Mutations in an antibody Fv against high-potential iron-sulfur protein

The starting design was an antibody Fv that sat on the high-potential iron-sulfur protein of Halochromatium salexigens mainly through its heavy-chain loops.

Target: QDLPHVDPATDPTAQALKYSEDAANADRAAAARPGKPPEEQFCHNCQFVLADSGEWRPCSLFPGKAVHETGWCASWTLKAG

Starting design: VH: QVQLQESGPGLVKPSETLSLTCTVSGFPVSDGVWHWVRQAPGKGLEWLGVIFINGAALYNTPFTSRLTISVDTSKNQFSLKLSSVTAADTAVYYCARLDRVALEHWGQGTLVTVSS VL: EIVLTQSPDFQSVTPKEKVTITCRASQSVRRNLHWYQQKPDQSPKLLIKHGSELASGIPSRFSGSGSGTDFTLTINSLEAEDAATYYCQQNNQYPWTFGQGTKLEIK

Co-folded model of the target and the binder:
């Protein structure tokens, strides 16, 4: 089912979590999230992303919306195996 | 195993600030997404707010001016402060962790009574 | 905000019966609807996540169905230990909200 995409410019949660649709545009090194080197952190390997495939995926931190699989936010958490 | 335990004063006077702490064991508080939920005696559950891993917080609408959620990584705790309390704030307060999609880990709850 | 309305508020039930509890959302929550069980003096316990997925350690007599606005929790062959209050909860948008609860008691 097609979810509306999180809009980094207008979604207050996206602003608070510093979400970017393209992880390359995020300061991942400053967030210092553990588990993988910053350049390897993406929504597609995040604990809170709810699908294992697809370009746009539901994320429980952005209720009712989808994040881009190569995006990132400051609550990125390595997905448990 | 992740374990959560609420602590704080059980009695708070009207107009004062209710302060609670959730002590987290078996999981770094800095890696979790943490929620507070309360339940007035004989009533249902009410979501209060969330604090995200980066320290940003969102609060339920009635509480935006009175509620603060924060994290203390040195003690592996997160906390709730609710200012200007009234009898309507009497409730059991629960801390909880968002697993992936839902609140899978809960503390046992602590009753706070607001009374003169 | 999304209002969740459960039905019934209260039901007196006999062991071995099939019990159905409903939750209606004021607007679509897609499948972002979860069910919790709460026994007296205990914290809530997650039963069903994402509309129909059984949480870890939950007996298979519990099941959930529905999407959008209408959801059902079913207990097939009720056991005495299932006497509790049941809550639905949505996280399709902030703020998160709970239904008012359904209390089941054993006759």

All structures and binding changes here were computed, and none was checked by experiment. Numbering is sequential along each chain, and binder residues are marked heavy or light.

Heavy Val33, Phe52 and Leu98 covered a hydrophobic patch formed by target Leu17, Phe48 and Leu61. Heavy Arg100 hydrogen-bonded to the target backbone nearby, and heavy Asp31 formed a salt bridge with target Arg33. The light chain met the target at Leu3 and around Pro63.

1. The first design changed heavy valine 101, which rested against target Leu50, to glutamine. Compared with the start, this produced tighter predicted binding and became the running best. Glutamine kept that contact, while heavy Arg100 lost its hydrogen bond to target Gln47, so the contacts did not explain the gain.

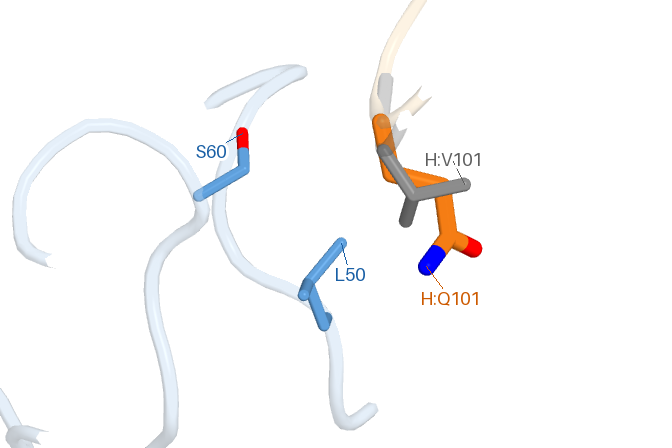
Heavy valine 101 to glutamine, with the old side chain gray, the new one orange, and target Leu50 and Ser60 blue. Only one of the repeated predictions is pictured each time, with dashes for its possible hydrogen bonds; some don't hold up in repeat predictions, and the text doesn't count them.

2. Heavy arginine 100 was mutated to leucine. The arginine lay against target Gln47 and Leu50 and hydrogen-bonded to the Val49 backbone. Swapping in leucine left a far weaker predicted binder. Only the main-chain bond to target Ser60 survived here, and heavy Asp31 lost its salt bridge. Leucine probably lacked the necessary reach and hydrogen-bond donors.

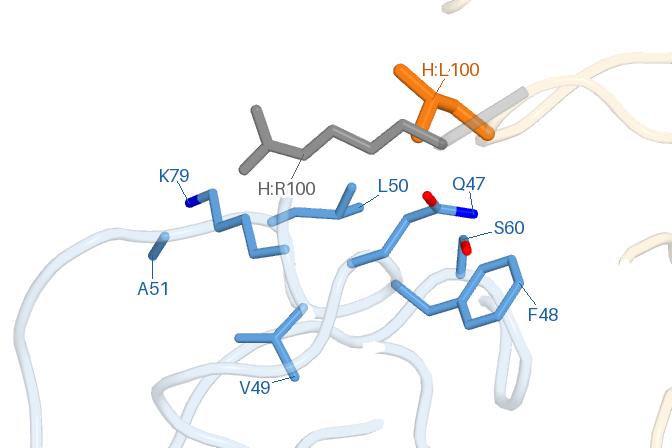
Heavy arginine 100 to leucine, beside target Gln47, Val49, Leu50 and Ser60.

3. Heavy arginine 100 to tryptophan put a large ring in place of the side chain that reached target Val49. This design fell far short of the running best in predicted binding. No reliable pose emerged, so its contacts could not be read, but bulk alone appeared insufficient.

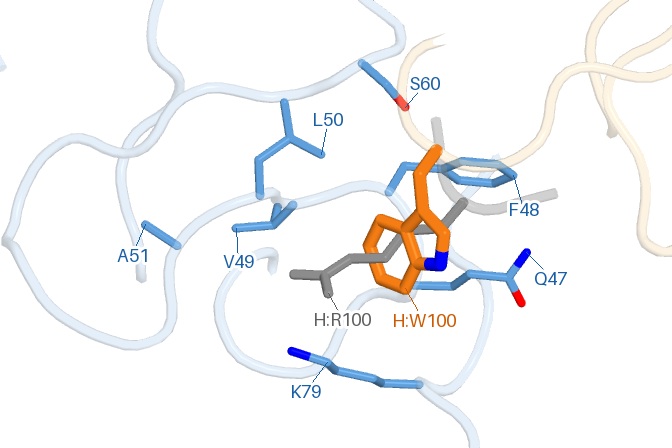
Heavy arginine 100 to tryptophan, with target Gln47, Val49 and Leu50.

4. Heavy leucine 98, which touched target Phe48, was changed to phenylalanine. With this mutation, the target was predicted to be held about equally tightly. The ring reached target Ser60 as well, but heavy Val33 and Gln101 lost their contacts with target Leu61 and Leu50, respectively. Gains and losses may have cancelled, and leucine stayed.

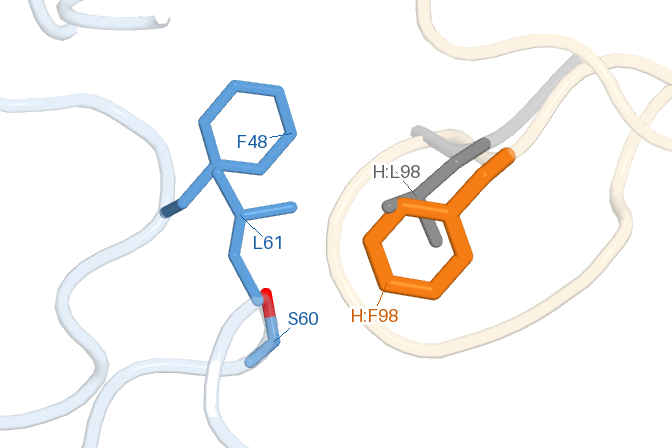
Heavy leucine 98 to phenylalanine, near target Phe48, Ser60 and Leu61.

5. Heavy arginine 100 to lysine kept the positive charge beside target Gln47, Val49 and Leu50. The prediction: a far worse binder. Lysine only grazed the target and made no bond to the Val49 backbone. This suggested that arginine's flat guanidinium group, with its spread of donors, mattered more than its charge.

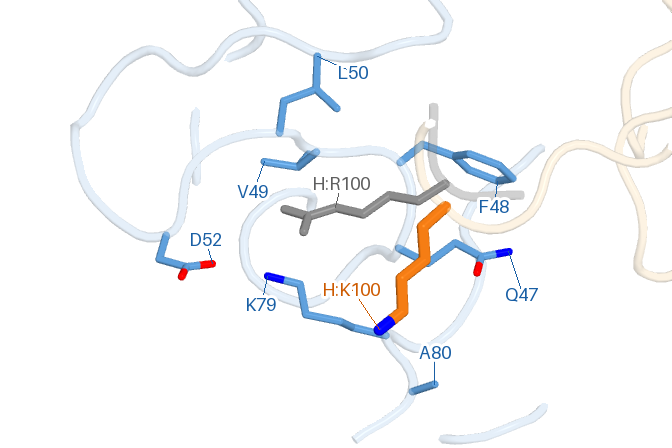
Heavy arginine 100 to lysine, with target Gln47, Phe48, Val49 and Ala80.

6. Heavy phenylalanine 52, seated against target Leu17 and Leu61, was mutated to arginine. Relative to the running best, this produced far looser predicted binding. The complex could not be placed with confidence, although burying a charge against leucines would plausibly be costly.

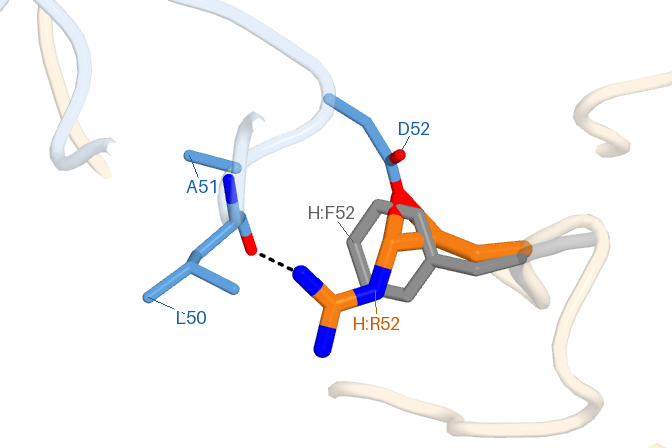
Heavy phenylalanine 52 to arginine, with the old binder laid onto the new pose and target Leu50, Ala51 and Asp52 drawn.

7. Heavy phenylalanine 52 to leucine offered target Leu17 and Leu61 a smaller hydrophobic partner. The swap left a much weaker binder in the model. Leucine touched target Leu17 but missed Leu61, and light Asn92 lost its backbone bond to target Gly64. The ring was probably needed to span the patch.

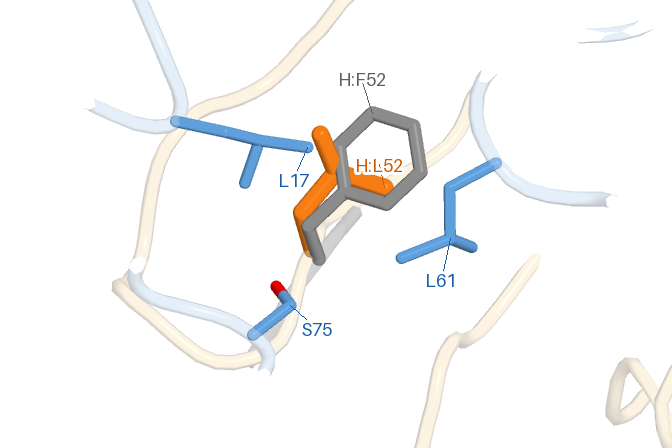
Heavy phenylalanine 52 to leucine, near target Leu17, Leu61 and Ser75.

8. Heavy alanine 56, in contact with target Ala16, was changed to serine. The binder carrying it was predicted to underperform the running best. Serine hydrogen-bonded to the backbone of target Ala16, but that may not have repaid the cost of stripping water from its hydroxyl.

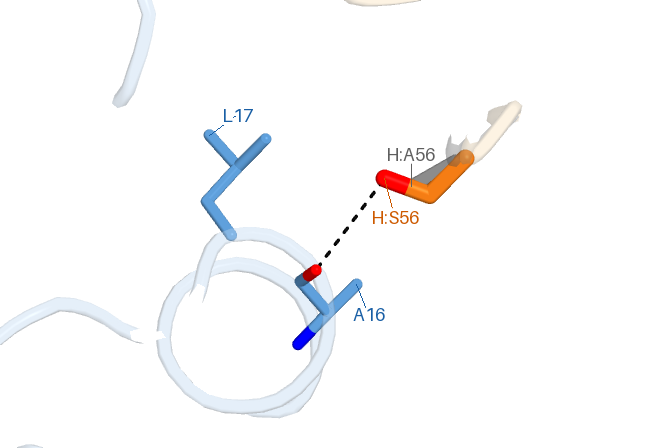
Heavy alanine 56 to serine, beside target Ala16 and Leu17.

9. Heavy arginine 100 to methionine placed a long, uncharged side chain where arginine had met target Gln47, Val49 and Leu50. With it, the target was expected to be held far more weakly. Methionine retained only the Leu50 contact, and heavy Asp31 and Ile53 let go of target Arg33. Length apparently could not replace hydrogen bonding.

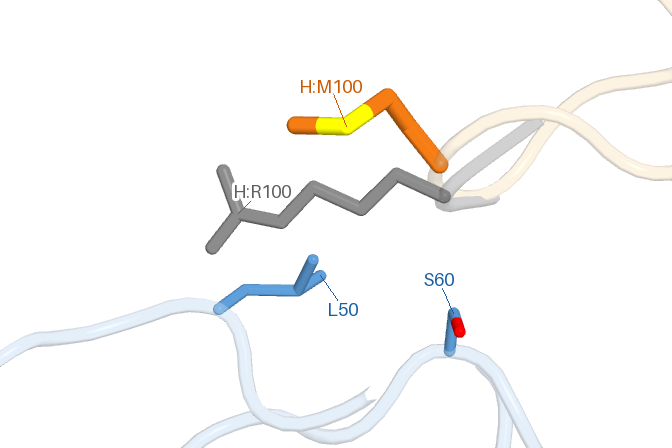
Heavy arginine 100 to methionine, with the old binder laid onto the new pose and target Leu50 and Ser60 drawn.

10. Light arginine 30, which leaned on target Leu3, was mutated to asparagine. The computed result: essentially no change in binding. Asparagine hydrogen-bonded to target Gln1 instead, perhaps an even trade at the edge of the interface, and was not carried forward.

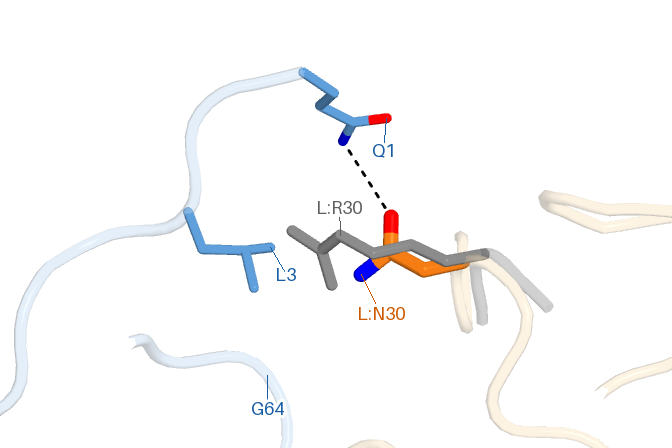
Light arginine 30 to asparagine, with target Gln1, Leu3 and Gly64.

11. Light asparagine 32, which had no lasting contact with the target, was changed to aspartate. Against the running best, this produced tighter predicted binding and was kept. Aspartate merely brushed target Gly64, too little to explain the gain. Its charge may have helped organize the binder's own arginine-bearing loops.

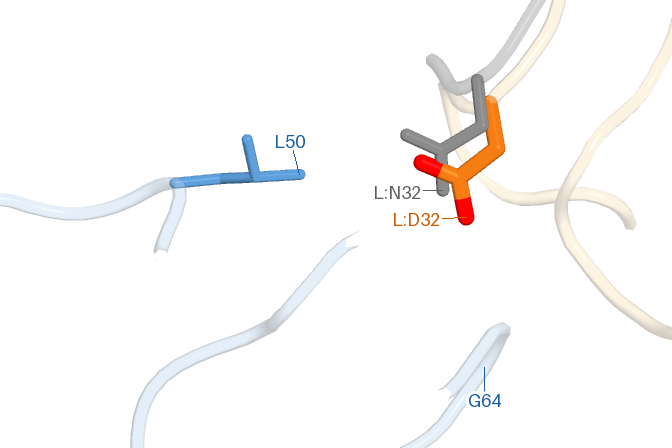
Light asparagine 32 to aspartate, with target Leu50 and Gly64.

12. Heavy glutamine 101, lying against target Leu50, was returned to valine, now with light Asp32 present. Swapping it back left an about equally good predicted binder, and glutamine stayed. Valine also touched target Leu50, while light Arg30 gained a salt bridge to target Asp2. Glutamine's earlier advantage may therefore have depended on its surroundings.

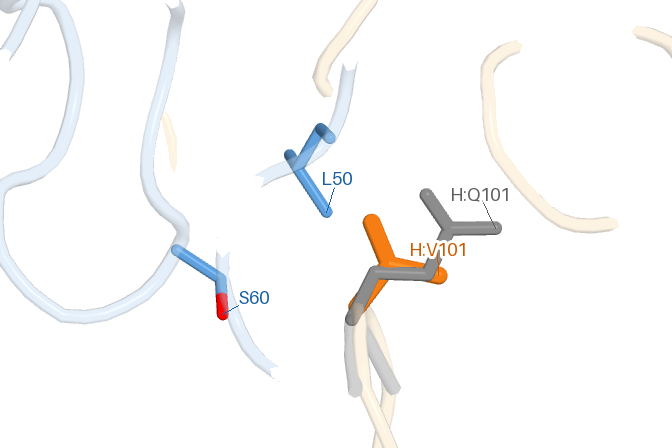
Heavy glutamine 101 to valine, near target Leu50 and Ser60.

13. Light glutamine 93, which only skimmed target Pro63, was mutated to glycine. This design outperformed the running best in predicted binding and replaced it. The contacts were essentially unchanged and offered no explanation. Glycine may have let the loop relax between light Asn92 and Tyr94, both bonded to the target backbone.

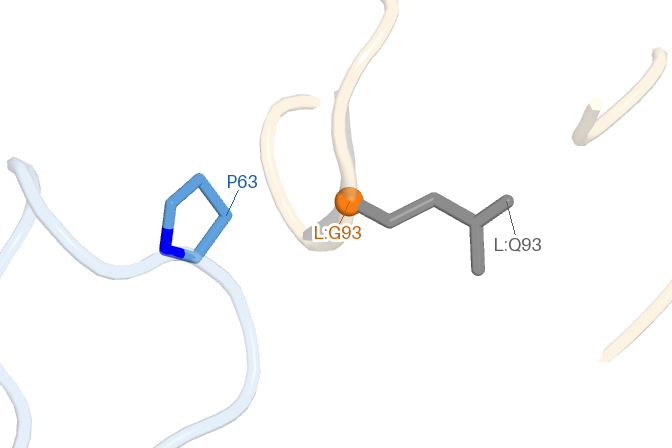
Light glutamine 93 to glycine, beside target Pro63.

14. Light glycine 93 to asparagine restored a side chain at that glancing contact with target Pro63. With asparagine in place, the target was predicted to be held more weakly. The contact remained marginal, and heavy Gln101 came away from target Leu50. Again, backbone freedom seemed more useful here than an amide side chain.

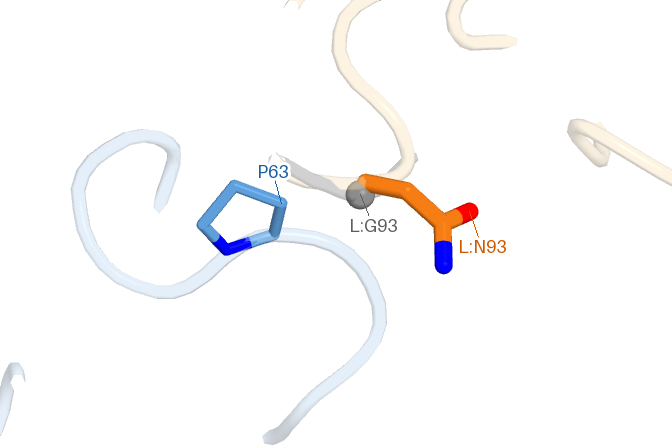
Light glycine 93 to asparagine, beside target Pro63.

15. Heavy isoleucine 53 was changed to leucine. Isoleucine touched target Arg33 and Ser75, and its main chain hydrogen-bonded to the latter. The prediction: a worse binder. Leucine kept all these contacts, leaving the loss unexplained, though isoleucine's branching near the backbone may have suited the loop better.

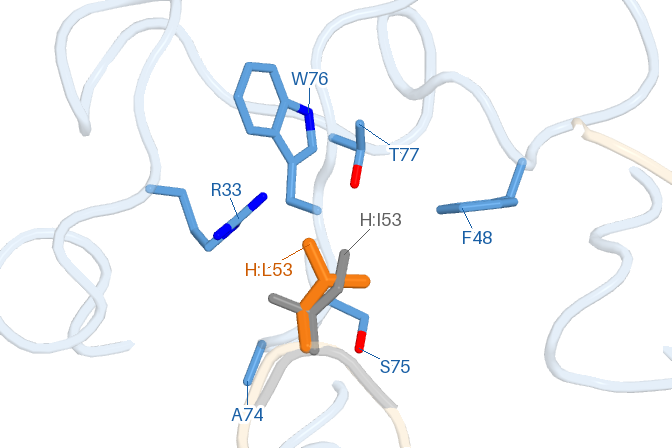
Heavy isoleucine 53 to leucine, with target Arg33, Phe48 and Ser75.

16. Heavy phenylalanine 52 to valine shortened the side chain bridging target Leu17 and Leu61. Compared with the running best, it produced far looser modelled binding. Like leucine, valine reached only target Leu17, and heavy Asn54 and Ala56 lost their hold on target Ala16. The ring may also have helped position its loop.

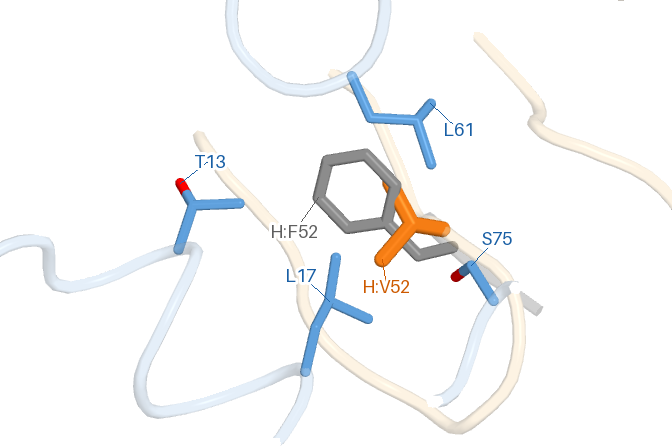
Heavy phenylalanine 52 to valine, near target Thr13, Leu17 and Leu61.

17. Light tryptophan 96, in faint contact with target Pro63, was mutated to methionine. The swap left predicted binding about as good as before and was not kept. Methionine made no persistent contact, suggesting that this position contributed little directly.

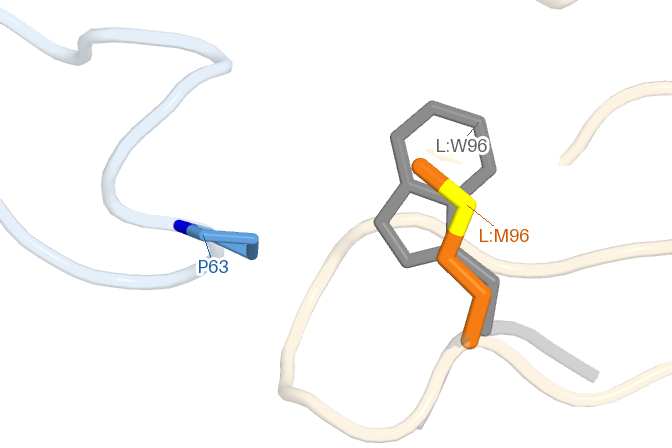
Light tryptophan 96 to methionine, with target Pro63.

18. Heavy glutamine 101, still against target Leu50, was changed to glutamate. With this mutation, the target was predicted to be held slightly more tightly, and it was kept. The Leu50 contact remained, and heavy Asp99 and Arg100 gained hydrogen bonds to target Gln47. The charge may have steadied the loop, although these bonds also appeared in designs that did not improve.

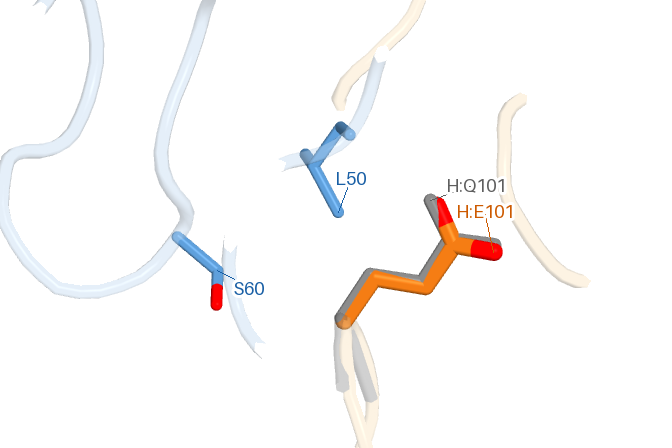
Heavy glutamine 101 to glutamate, near target Leu50 and Ser60.

That last design was the best overall, with a confidently modelled interface and far better predicted binding than the start. Its net mutations were heavy valine 101 to glutamate, light asparagine 32 to aspartate and light glutamine 93 to glycine.

Final design: VH: QVQLQESGPGLVKPSETLSLTCTVSGFPVSDGVWHWVRQAPGKGLEWLGVIFINGAALYNTPFTSRLTISVDTSKNQFSLKLSSVTAADTAVYYCARLDREALEHWGQGTLVTVSS VL: EIVLTQSPDFQSVTPKEKVTITCRASQSVRRDLHWYQQKPDQSPKLLIKHGSELASGIPSRFSGSGSGTDFTLTINSLEAEDAATYYCQQNNGYPWTFGQGTKLEIK

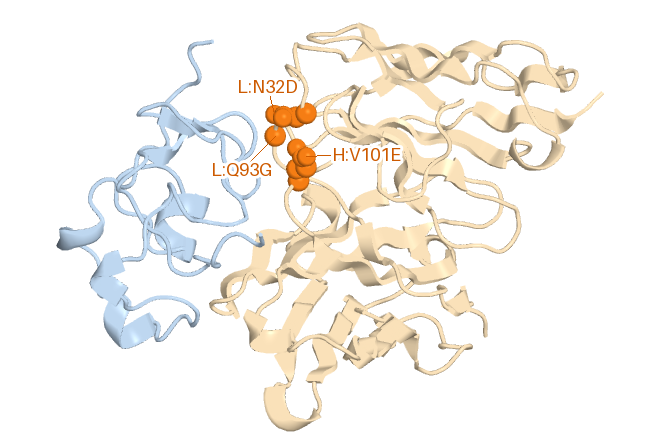
The final complex, with the target pale blue, the binder pale orange and side chains that differ from the start as orange spheres.

For this target, the predictions favor a binder anchored by heavy Arg100, which hydrogen-bonds to the backbone of target Gln47 and Val49, and by heavy Phe52, whose ring spans target Leu17 and Leu61. They also prefer isoleucine to leucine at heavy 53 and alanine to serine at heavy 56. The predicted gains lay in supporting positions: aspartate at light 32, glycine at light 93 and, by a small margin, glutamate at heavy 101. Heavy 98, light 30 and light 96 each tolerated the substitution tried. Above all, the predictions argue against shrinking or charging heavy Phe52, and against replacing heavy Arg100 with a side chain that copies only its charge, length or bulk.